Biochemist: The target is the yersiniabactin siderophore biosynthetic protein from Enterobacteriaceae.

Target sequence: MGNLHVEGRIKEQINRAGEKIAAAEVESALLRLAEVQDCAVVAAPDTLLGERICAFIIAQQVPTDYQQLRQQLTRMGLSAWKIPDQIEFLDHWPLTAVGKIDKKRLTALAVDRYRHSAQ

Starting nanobody, numbered sequentially along the chain: QVQLVESGGGPVEAGGSLRLSCAASGRITSNTRMAWFRQAPGKEREFLSVLNWNGNLLSIADSVKGRFTMSRDPAKITVYLQMNGLKPEDTAVYYCAAFPRRGLLYGGGDSDEADWGQGTQVTVSS

Structural biologist: All structures and binding outcomes here are computed predictions, with nothing measured experimentally.

Biochemist: Would you expect the binder swaps Asn56→Glu/Asp110→Tyr/Glu113→Trp to destabilise the complex?

Structural biologist: Yes, it is predicted to be greatly destabilised, so the starting nanobody remains our template. Of these positions, only Asn56 in CDR2 has a steady contact, hydrogen-bonding to target Gln37. Disturbing it may matter, but the design has no reliable pose to show which swap hurts.

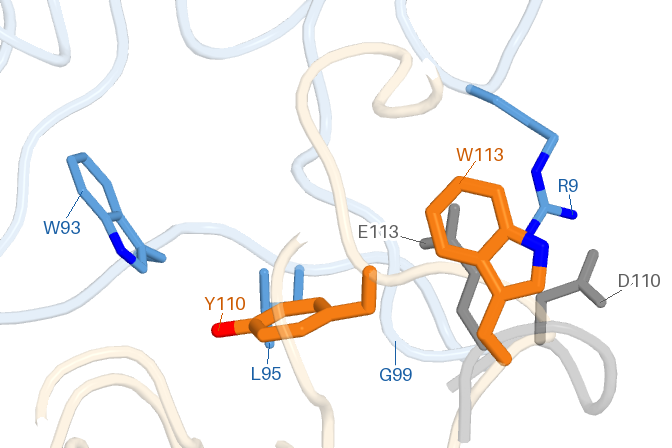
Asp110→Tyr/Glu113→Trp is overlaid on the earlier pose, with old side chains gray, new ones orange, and target Arg9, Trp93, Leu95 and Gly99 blue. These views use one predicted model apiece and draw its polar contacts as dashes; the discussion ignores those that don't recur across predictions.

Biochemist: Up, down, or flat: binding after Arg33→Tyr/Ser111→Gly/Ala114→Tyr?

Structural biologist: Up, in the prediction, and this becomes the template. In CDR1, Tyr33 trades arginine's salt bridge with target Asp38 for a hydrogen bond and packing. In CDR3, Tyr114 and the Gly103 backbone gain hydrogen bonds to target Lys100, while position 111 still lacks a steady partner. Either tyrosine could contribute.

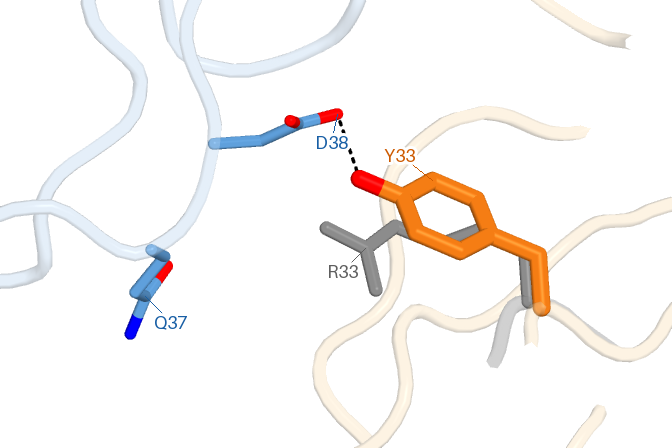
Arg33→Tyr is shown beside target Gln37 and Asp38.

Biochemist: Can I order Leu105→Phe without worrying about losing binding?

Structural biologist: Yes, binding is expected to improve, and the swap is carried forward. Leucine rests against target Ile10 and Ile101, phenylalanine against target Ala40 and Ile101. The ring may fit this nonpolar patch better, although binder Leu104 loses its packing there.

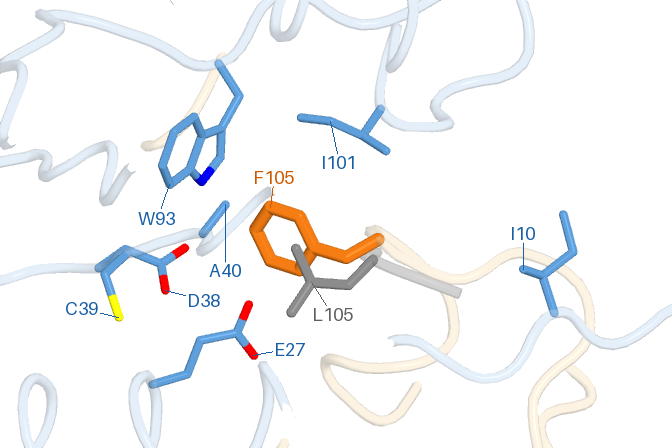
Leu105→Phe is shown among target Ile10, Ala40, Trp93 and Ile101.

Biochemist: With Gly103→Tyr/Phe105→Ala/Asp110→Gly, is binding tightened or loosened?

Structural biologist: Loosened, by the look of the model, so the template stays. Tyr103 keeps the backbone hydrogen bond to target Lys100, and position 110 remains unengaged. Ala105 gives up the ring's packing, and binder Phe47 loses its backbone bond to target Ala97. Binder Leu104 and Tyr106 gain packing, though, so no single cause is clear.

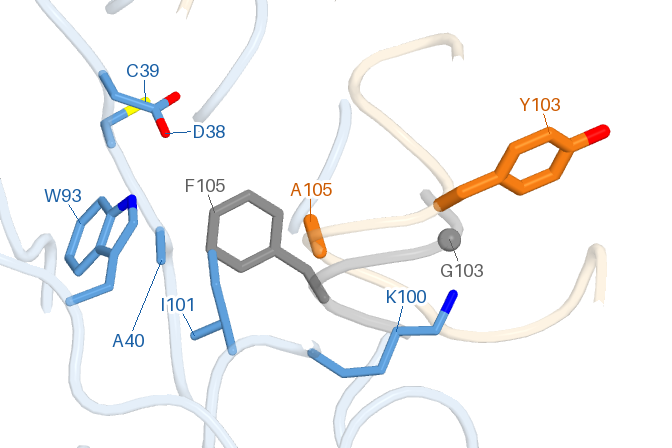
Phe105→Ala/Gly103→Tyr is shown with target Ala40, Lys100 and Ile101.

Biochemist: Is this binder improved by Leu58→Ile/Arg101→Lys/Tyr106→Trp?

Structural biologist: It appears not; predicted binding worsens sharply, with no dependable pose. In the template, Leu58 lies against target Asp38 and Trp93, and binder Tyr106 against target Glu12. Binder Arg101 forms salt bridges with target Glu27 and Asp38. Lysine keeps the charge but lacks arginine's forked head, so it may not span both, although the other swaps could also hurt.

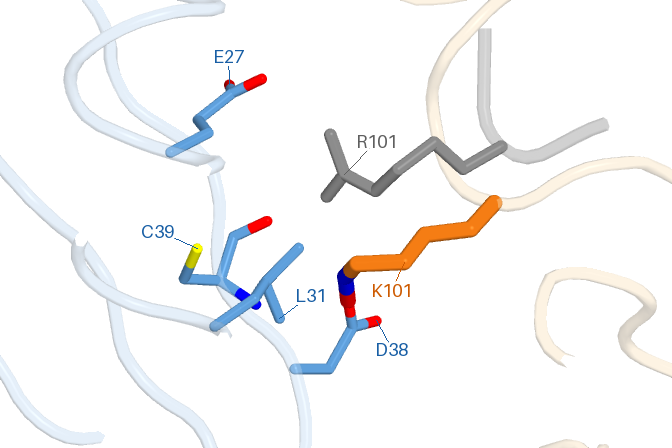
Arg101→Lys is shown with target Glu27, Leu31, Asp38 and Cys39.

Biochemist: Would you expect Gly103→Ala/Leu104→Phe/Glu113→Asp to destabilise the complex?

Structural biologist: No, it is predicted to be stabilised, giving a new template. Phe104 keeps the backbone bond to target Ile101 and adds packing against target Trp93, Leu95, Lys100 and Ile101, a largely nonpolar surface suited to a ring. Binder Asp113 gains a salt bridge to target Lys100, while Ala103 retains its backbone bond there. The packing and the charge pair may both help.

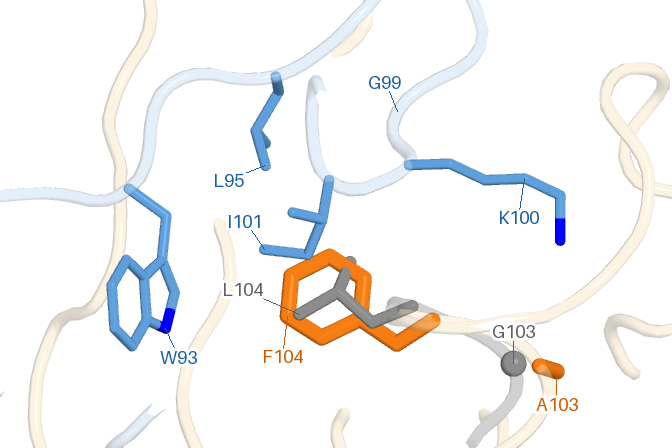
Leu104→Phe/Gly103→Ala is shown with target Trp93, Leu95, Lys100 and Ile101.

Biochemist: Is binding up, down, or flat after Arg101→Phe/Asp113→Trp?

Structural biologist: Far down, as computed, and the binder cannot be placed confidently. Aromatic rings cannot replace the salt bridges from Arg101 to target Glu27 and Asp38, or from Asp113 to target Lys100, which plausibly explains the drop.

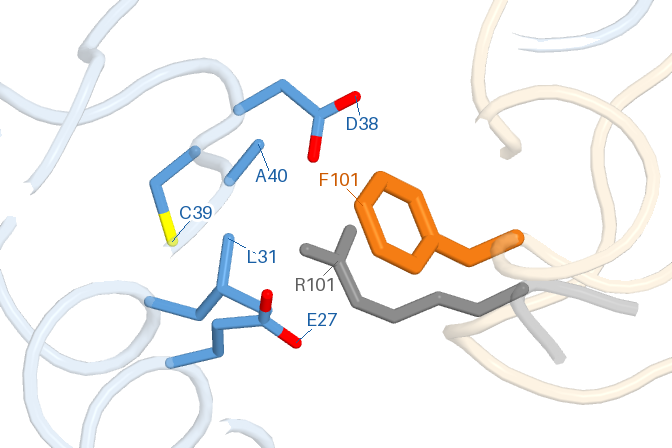
Arg101→Phe is overlaid on the earlier pose beside target Glu27, Leu31 and Asp38.

Biochemist: Could I order Leu57→Thr/Arg101→Tyr/Gly108→Trp and expect to keep binding?

Structural biologist: No, predicted binding drops steeply, and the pose is uncertain. Leu57 only grazes target His92, so I suspect the other swaps. Tyr101 offers no positive charge to the target's acidic pair, and tryptophan may crowd the spot where the Gly108 backbone bonds to target Lys100.

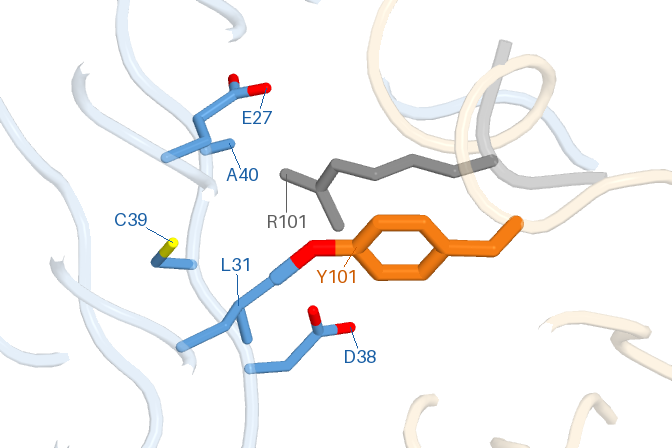
Arg101→Tyr is shown with target Glu27, Leu31 and Asp38.

Biochemist: Does Asn52→Thr/Asn56→Gln/Tyr106→Gln tighten or loosen binding?

Structural biologist: It loosens modelled binding, so we keep the template. Gln56 still leans on target Gln37, but Thr52 loses the hydrogen bond to that residue's backbone. Gln106 gives up tyrosine's packing against target Ile10 and Glu12 and its hydrogen bond to target Glu27. Binder Gly108 also releases target Lys100. Any of these losses could matter.

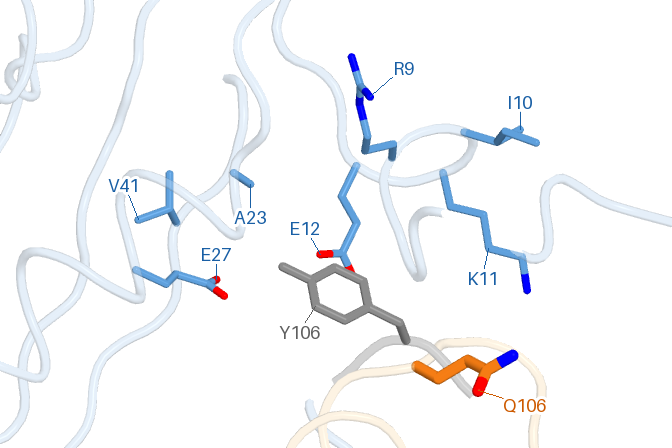
Tyr106→Gln is shown with target Ile10, Glu12 and Glu27.

Biochemist: Does Leu58→Gln/Ser59→Asn/Gly108→Tyr improve the binder?

Structural biologist: Apparently not; computed binding is much worse. Asn59 preserves serine's contacts, but Gln58 loses leucine's packing and its backbone bond to target Trp93. Tyr108 loses the backbone bond to target Lys100, and binder Asp113 loses its salt bridge. Both CDR2 and CDR3 seem disturbed.

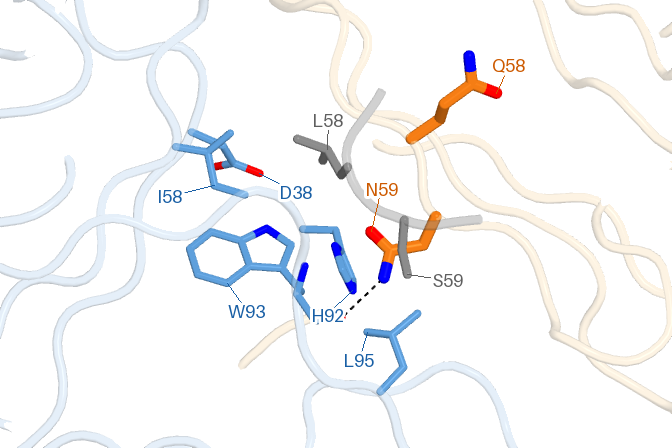
Ser59→Asn/Leu58→Gln is shown with target Asp38, Trp93 and Leu95.

Biochemist: Would you expect Leu58→Tyr alone to destabilise the complex?

Structural biologist: Yes, severely, according to the prediction. Leu58 fits against target Asp38 and Trp93 while pairing with the latter's backbone. Tyrosine may be too bulky to allow that, though there is no trustworthy pose to confirm it.

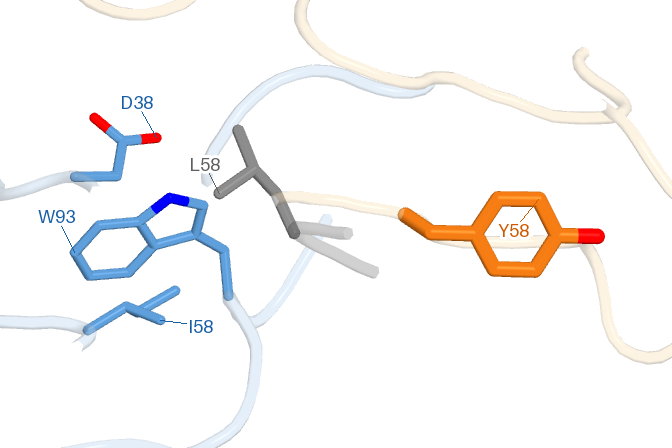
Leu58→Tyr is shown with target Asp38, Ile58 and Trp93.

Biochemist: Up, down, or flat for Ser59→Leu/Gly108→Gln/Tyr114→Asn?

Structural biologist: Predicted binding is far down, with no settled pose. In the template, Ser59 and Tyr114 hydrogen-bond to the target backbone at Trp93 and Gly99, respectively. Leucine lacks the hydroxyl, asparagine has less reach, and glutamine may restrict the binder backbone beside target Lys100. Their effects cannot be separated.

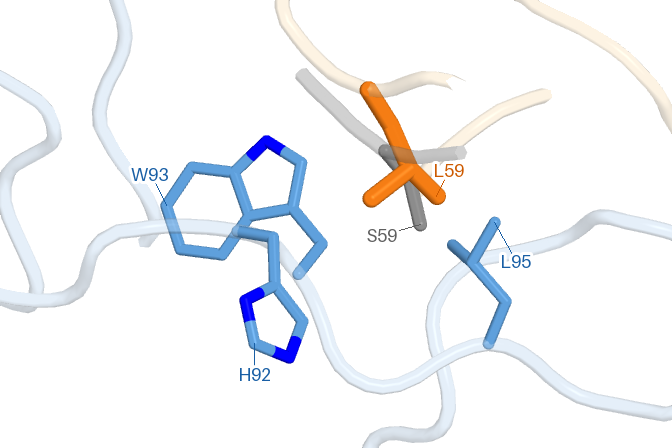
Ser59→Leu is shown with target His92, Trp93 and Leu95.

Biochemist: Can I order Tyr33→Ile/Phe104→Met/Phe105→Tyr without risking binding?

Structural biologist: No, a large drop is expected. Ile33 loses hold of target Asp38, and Met104 no longer lies against target Trp93 or Lys100. Tyr105 adds hydrogen bonds to target Asp38 and Cys39, but binder Arg101 loses its salt bridge to target Glu27. The new bonds apparently cannot compensate.

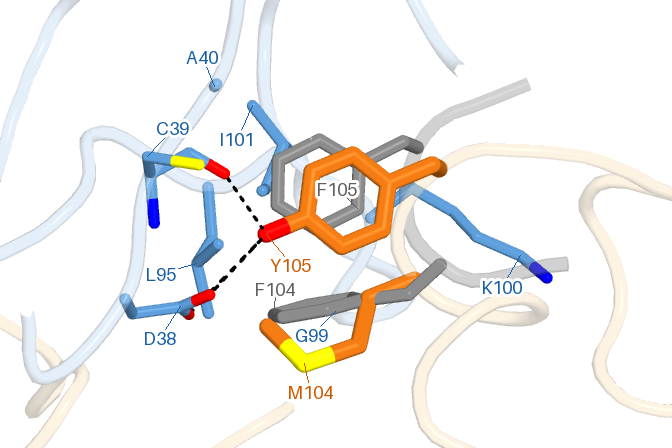
Phe105→Tyr/Phe104→Met is shown with target Asp38, Cys39, Leu95 and Ile101.

Biochemist: With Leu58→Asp, is binding tightened or loosened?

Structural biologist: Greatly loosened, in the model. Asp58 keeps neither leucine's packing nor the backbone bond to target Trp93. It is shorter and may be repelled by target Asp38. Together with the tyrosine result, this suggests that both shape and nonpolar character matter here.

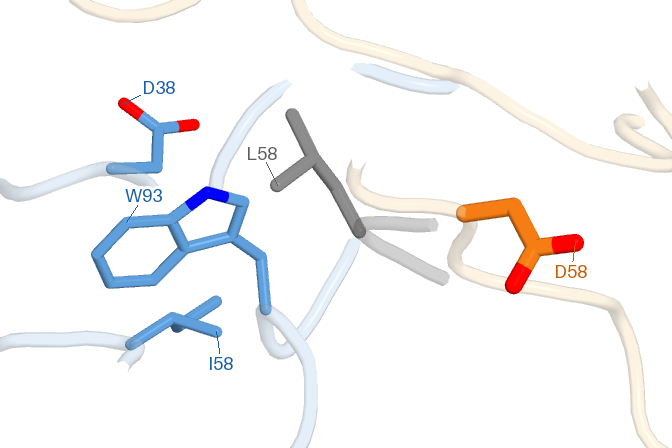
Leu58→Asp is shown with target Asp38, Ile58 and Trp93.

Biochemist: Is the binder improved by Leu58→Tyr/Gly107→Asp?

Structural biologist: It appears not; predicted binding is far worse, and no convincing pose emerges. Gly107 only brushes target Lys100 in the template. Tyr58 is already damaging alone, so we learn little about Asp107 except that it offers no rescue.

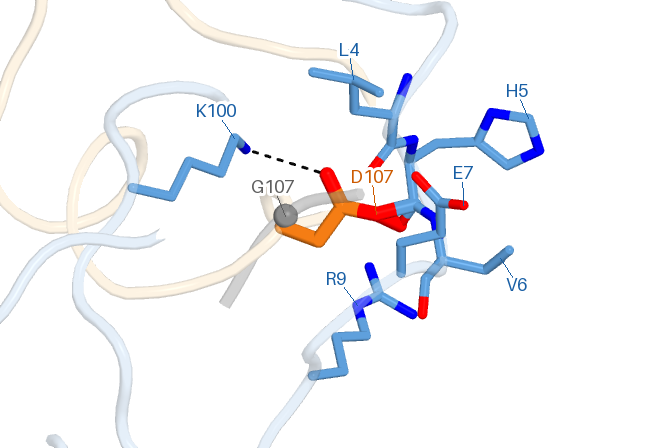
Gly107→Asp is shown with target Val6, Arg9 and Lys100.

Biochemist: Would you expect Ser59→Asn/Phe105→Tyr/Gly111→Asn to destabilise the complex?

Structural biologist: No, predicted stability is about the same, and the template stays. Asn59 keeps the hydrogen bond to the backbone of target Trp93. Tyr105 adds bonds to target Asp38, Cys39 and Trp93, and binder Asn111 to target Val98. These may merely repay the cost of stripping water from polar groups.

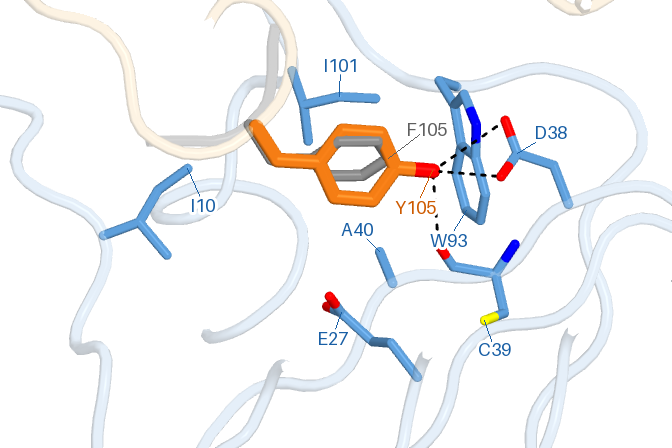
Phe105→Tyr is shown with target Asp38, Cys39, Ala40 and Trp93.

Biochemist: Up, down, or flat: binding after Pro100→Asp/Phe105→Ala?

Structural biologist: Up, by prediction, and this becomes the template. Position 100 has no steady contact before or after, and Ala105 surrenders the ring's packing, so their own contacts don't explain it. Elsewhere, binder Tyr106 gains contacts with target Ala24 and Glu27, and binder Leu58 shifts its packing from target Trp93 to target Ile58. Since Ala105 also appears in an earlier, poorer design, its effect may depend on neighbouring swaps.

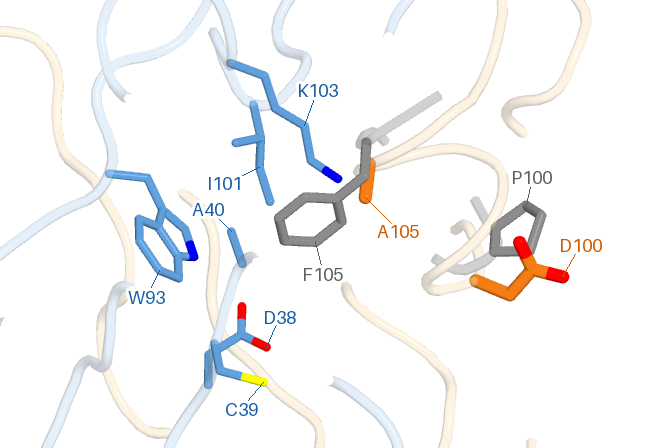
Phe105→Ala/Pro100→Asp is shown with target Ala40, Trp93, Ile101 and Lys103.

Biochemist: Can I order Ala103→Gly/Ala105→Asn without worrying about binding?

Structural biologist: No, binding is predicted to fall sharply, leaving no reliable pose. The Ala103 backbone bonds to target Lys100, while binder Ala105 skims target Ile101 and Lys103. Earlier templates tolerate Gly103, so asparagine may fit poorly, but neither swap is tested alone.

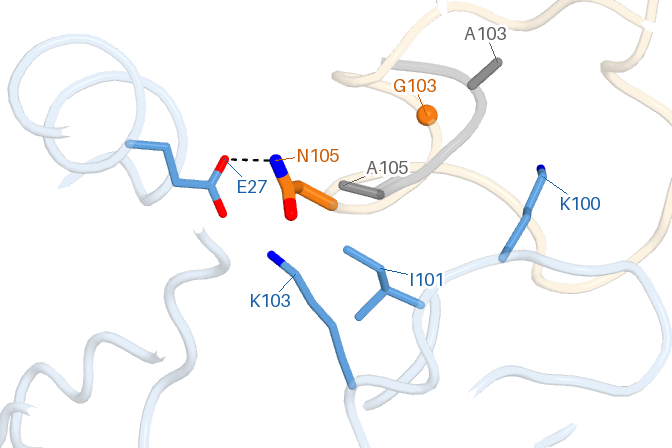
Ala105→Asn/Ala103→Gly is shown with target Glu27, Lys100, Ile101 and Lys103.

Biochemist: Which design comes out best overall?

Structural biologist: The one carrying Arg33→Tyr/Pro100→Asp/Gly103→Ala/Leu104→Phe/Leu105→Ala/Ser111→Gly/Glu113→Asp/Ala114→Tyr. Its interface is confidently modelled, and its predicted binding is far better than the starting nanobody's.

Its sequence: QVQLVESGGGPVEAGGSLRLSCAASGRITSNTYMAWFRQAPGKEREFLSVLNWNGNLLSIADSVKGRFTMSRDPAKITVYLQMNGLKPEDTAVYYCAAFDRRAFAYGGGDGDDYDWGQGTQVTVSS

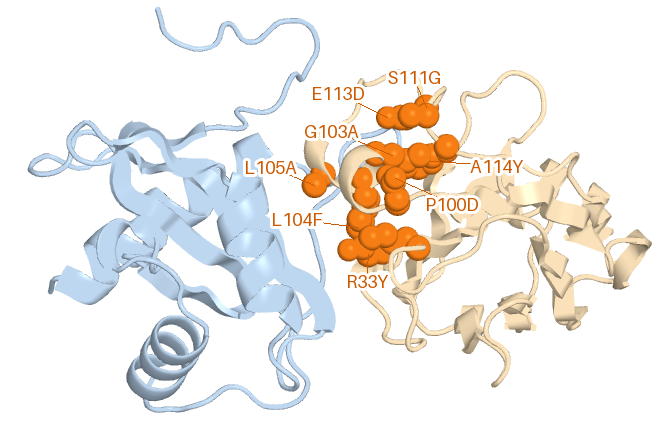
The whole final complex has the target pale blue and the binder pale orange, with side chains that differ from the start as orange spheres.

Biochemist: So what does this target want from a binder?

Structural biologist: The predictions most clearly favor a medium-sized nonpolar leucine at binder position 58, paired with the backbone of target Trp93. Designs with several swaps also point to arginine at 101, bridging target Glu27 and Asp38, and phenylalanine at 104, covering target Trp93, Leu95 and Ile101.

Around those, they favor binder tyrosines at 33, 106 and 114 that both pack and hydrogen-bond, small polar residues at 52 and 59, and Asp113 and Gly108 beside target Lys100. Binder position 105 accepts an aromatic ring or alanine, depending on context.

They argue against bulky or polar replacements at 58, replacing Arg101, enlarging Gly108, and assuming that extra hydrogen bonds alone make a better design.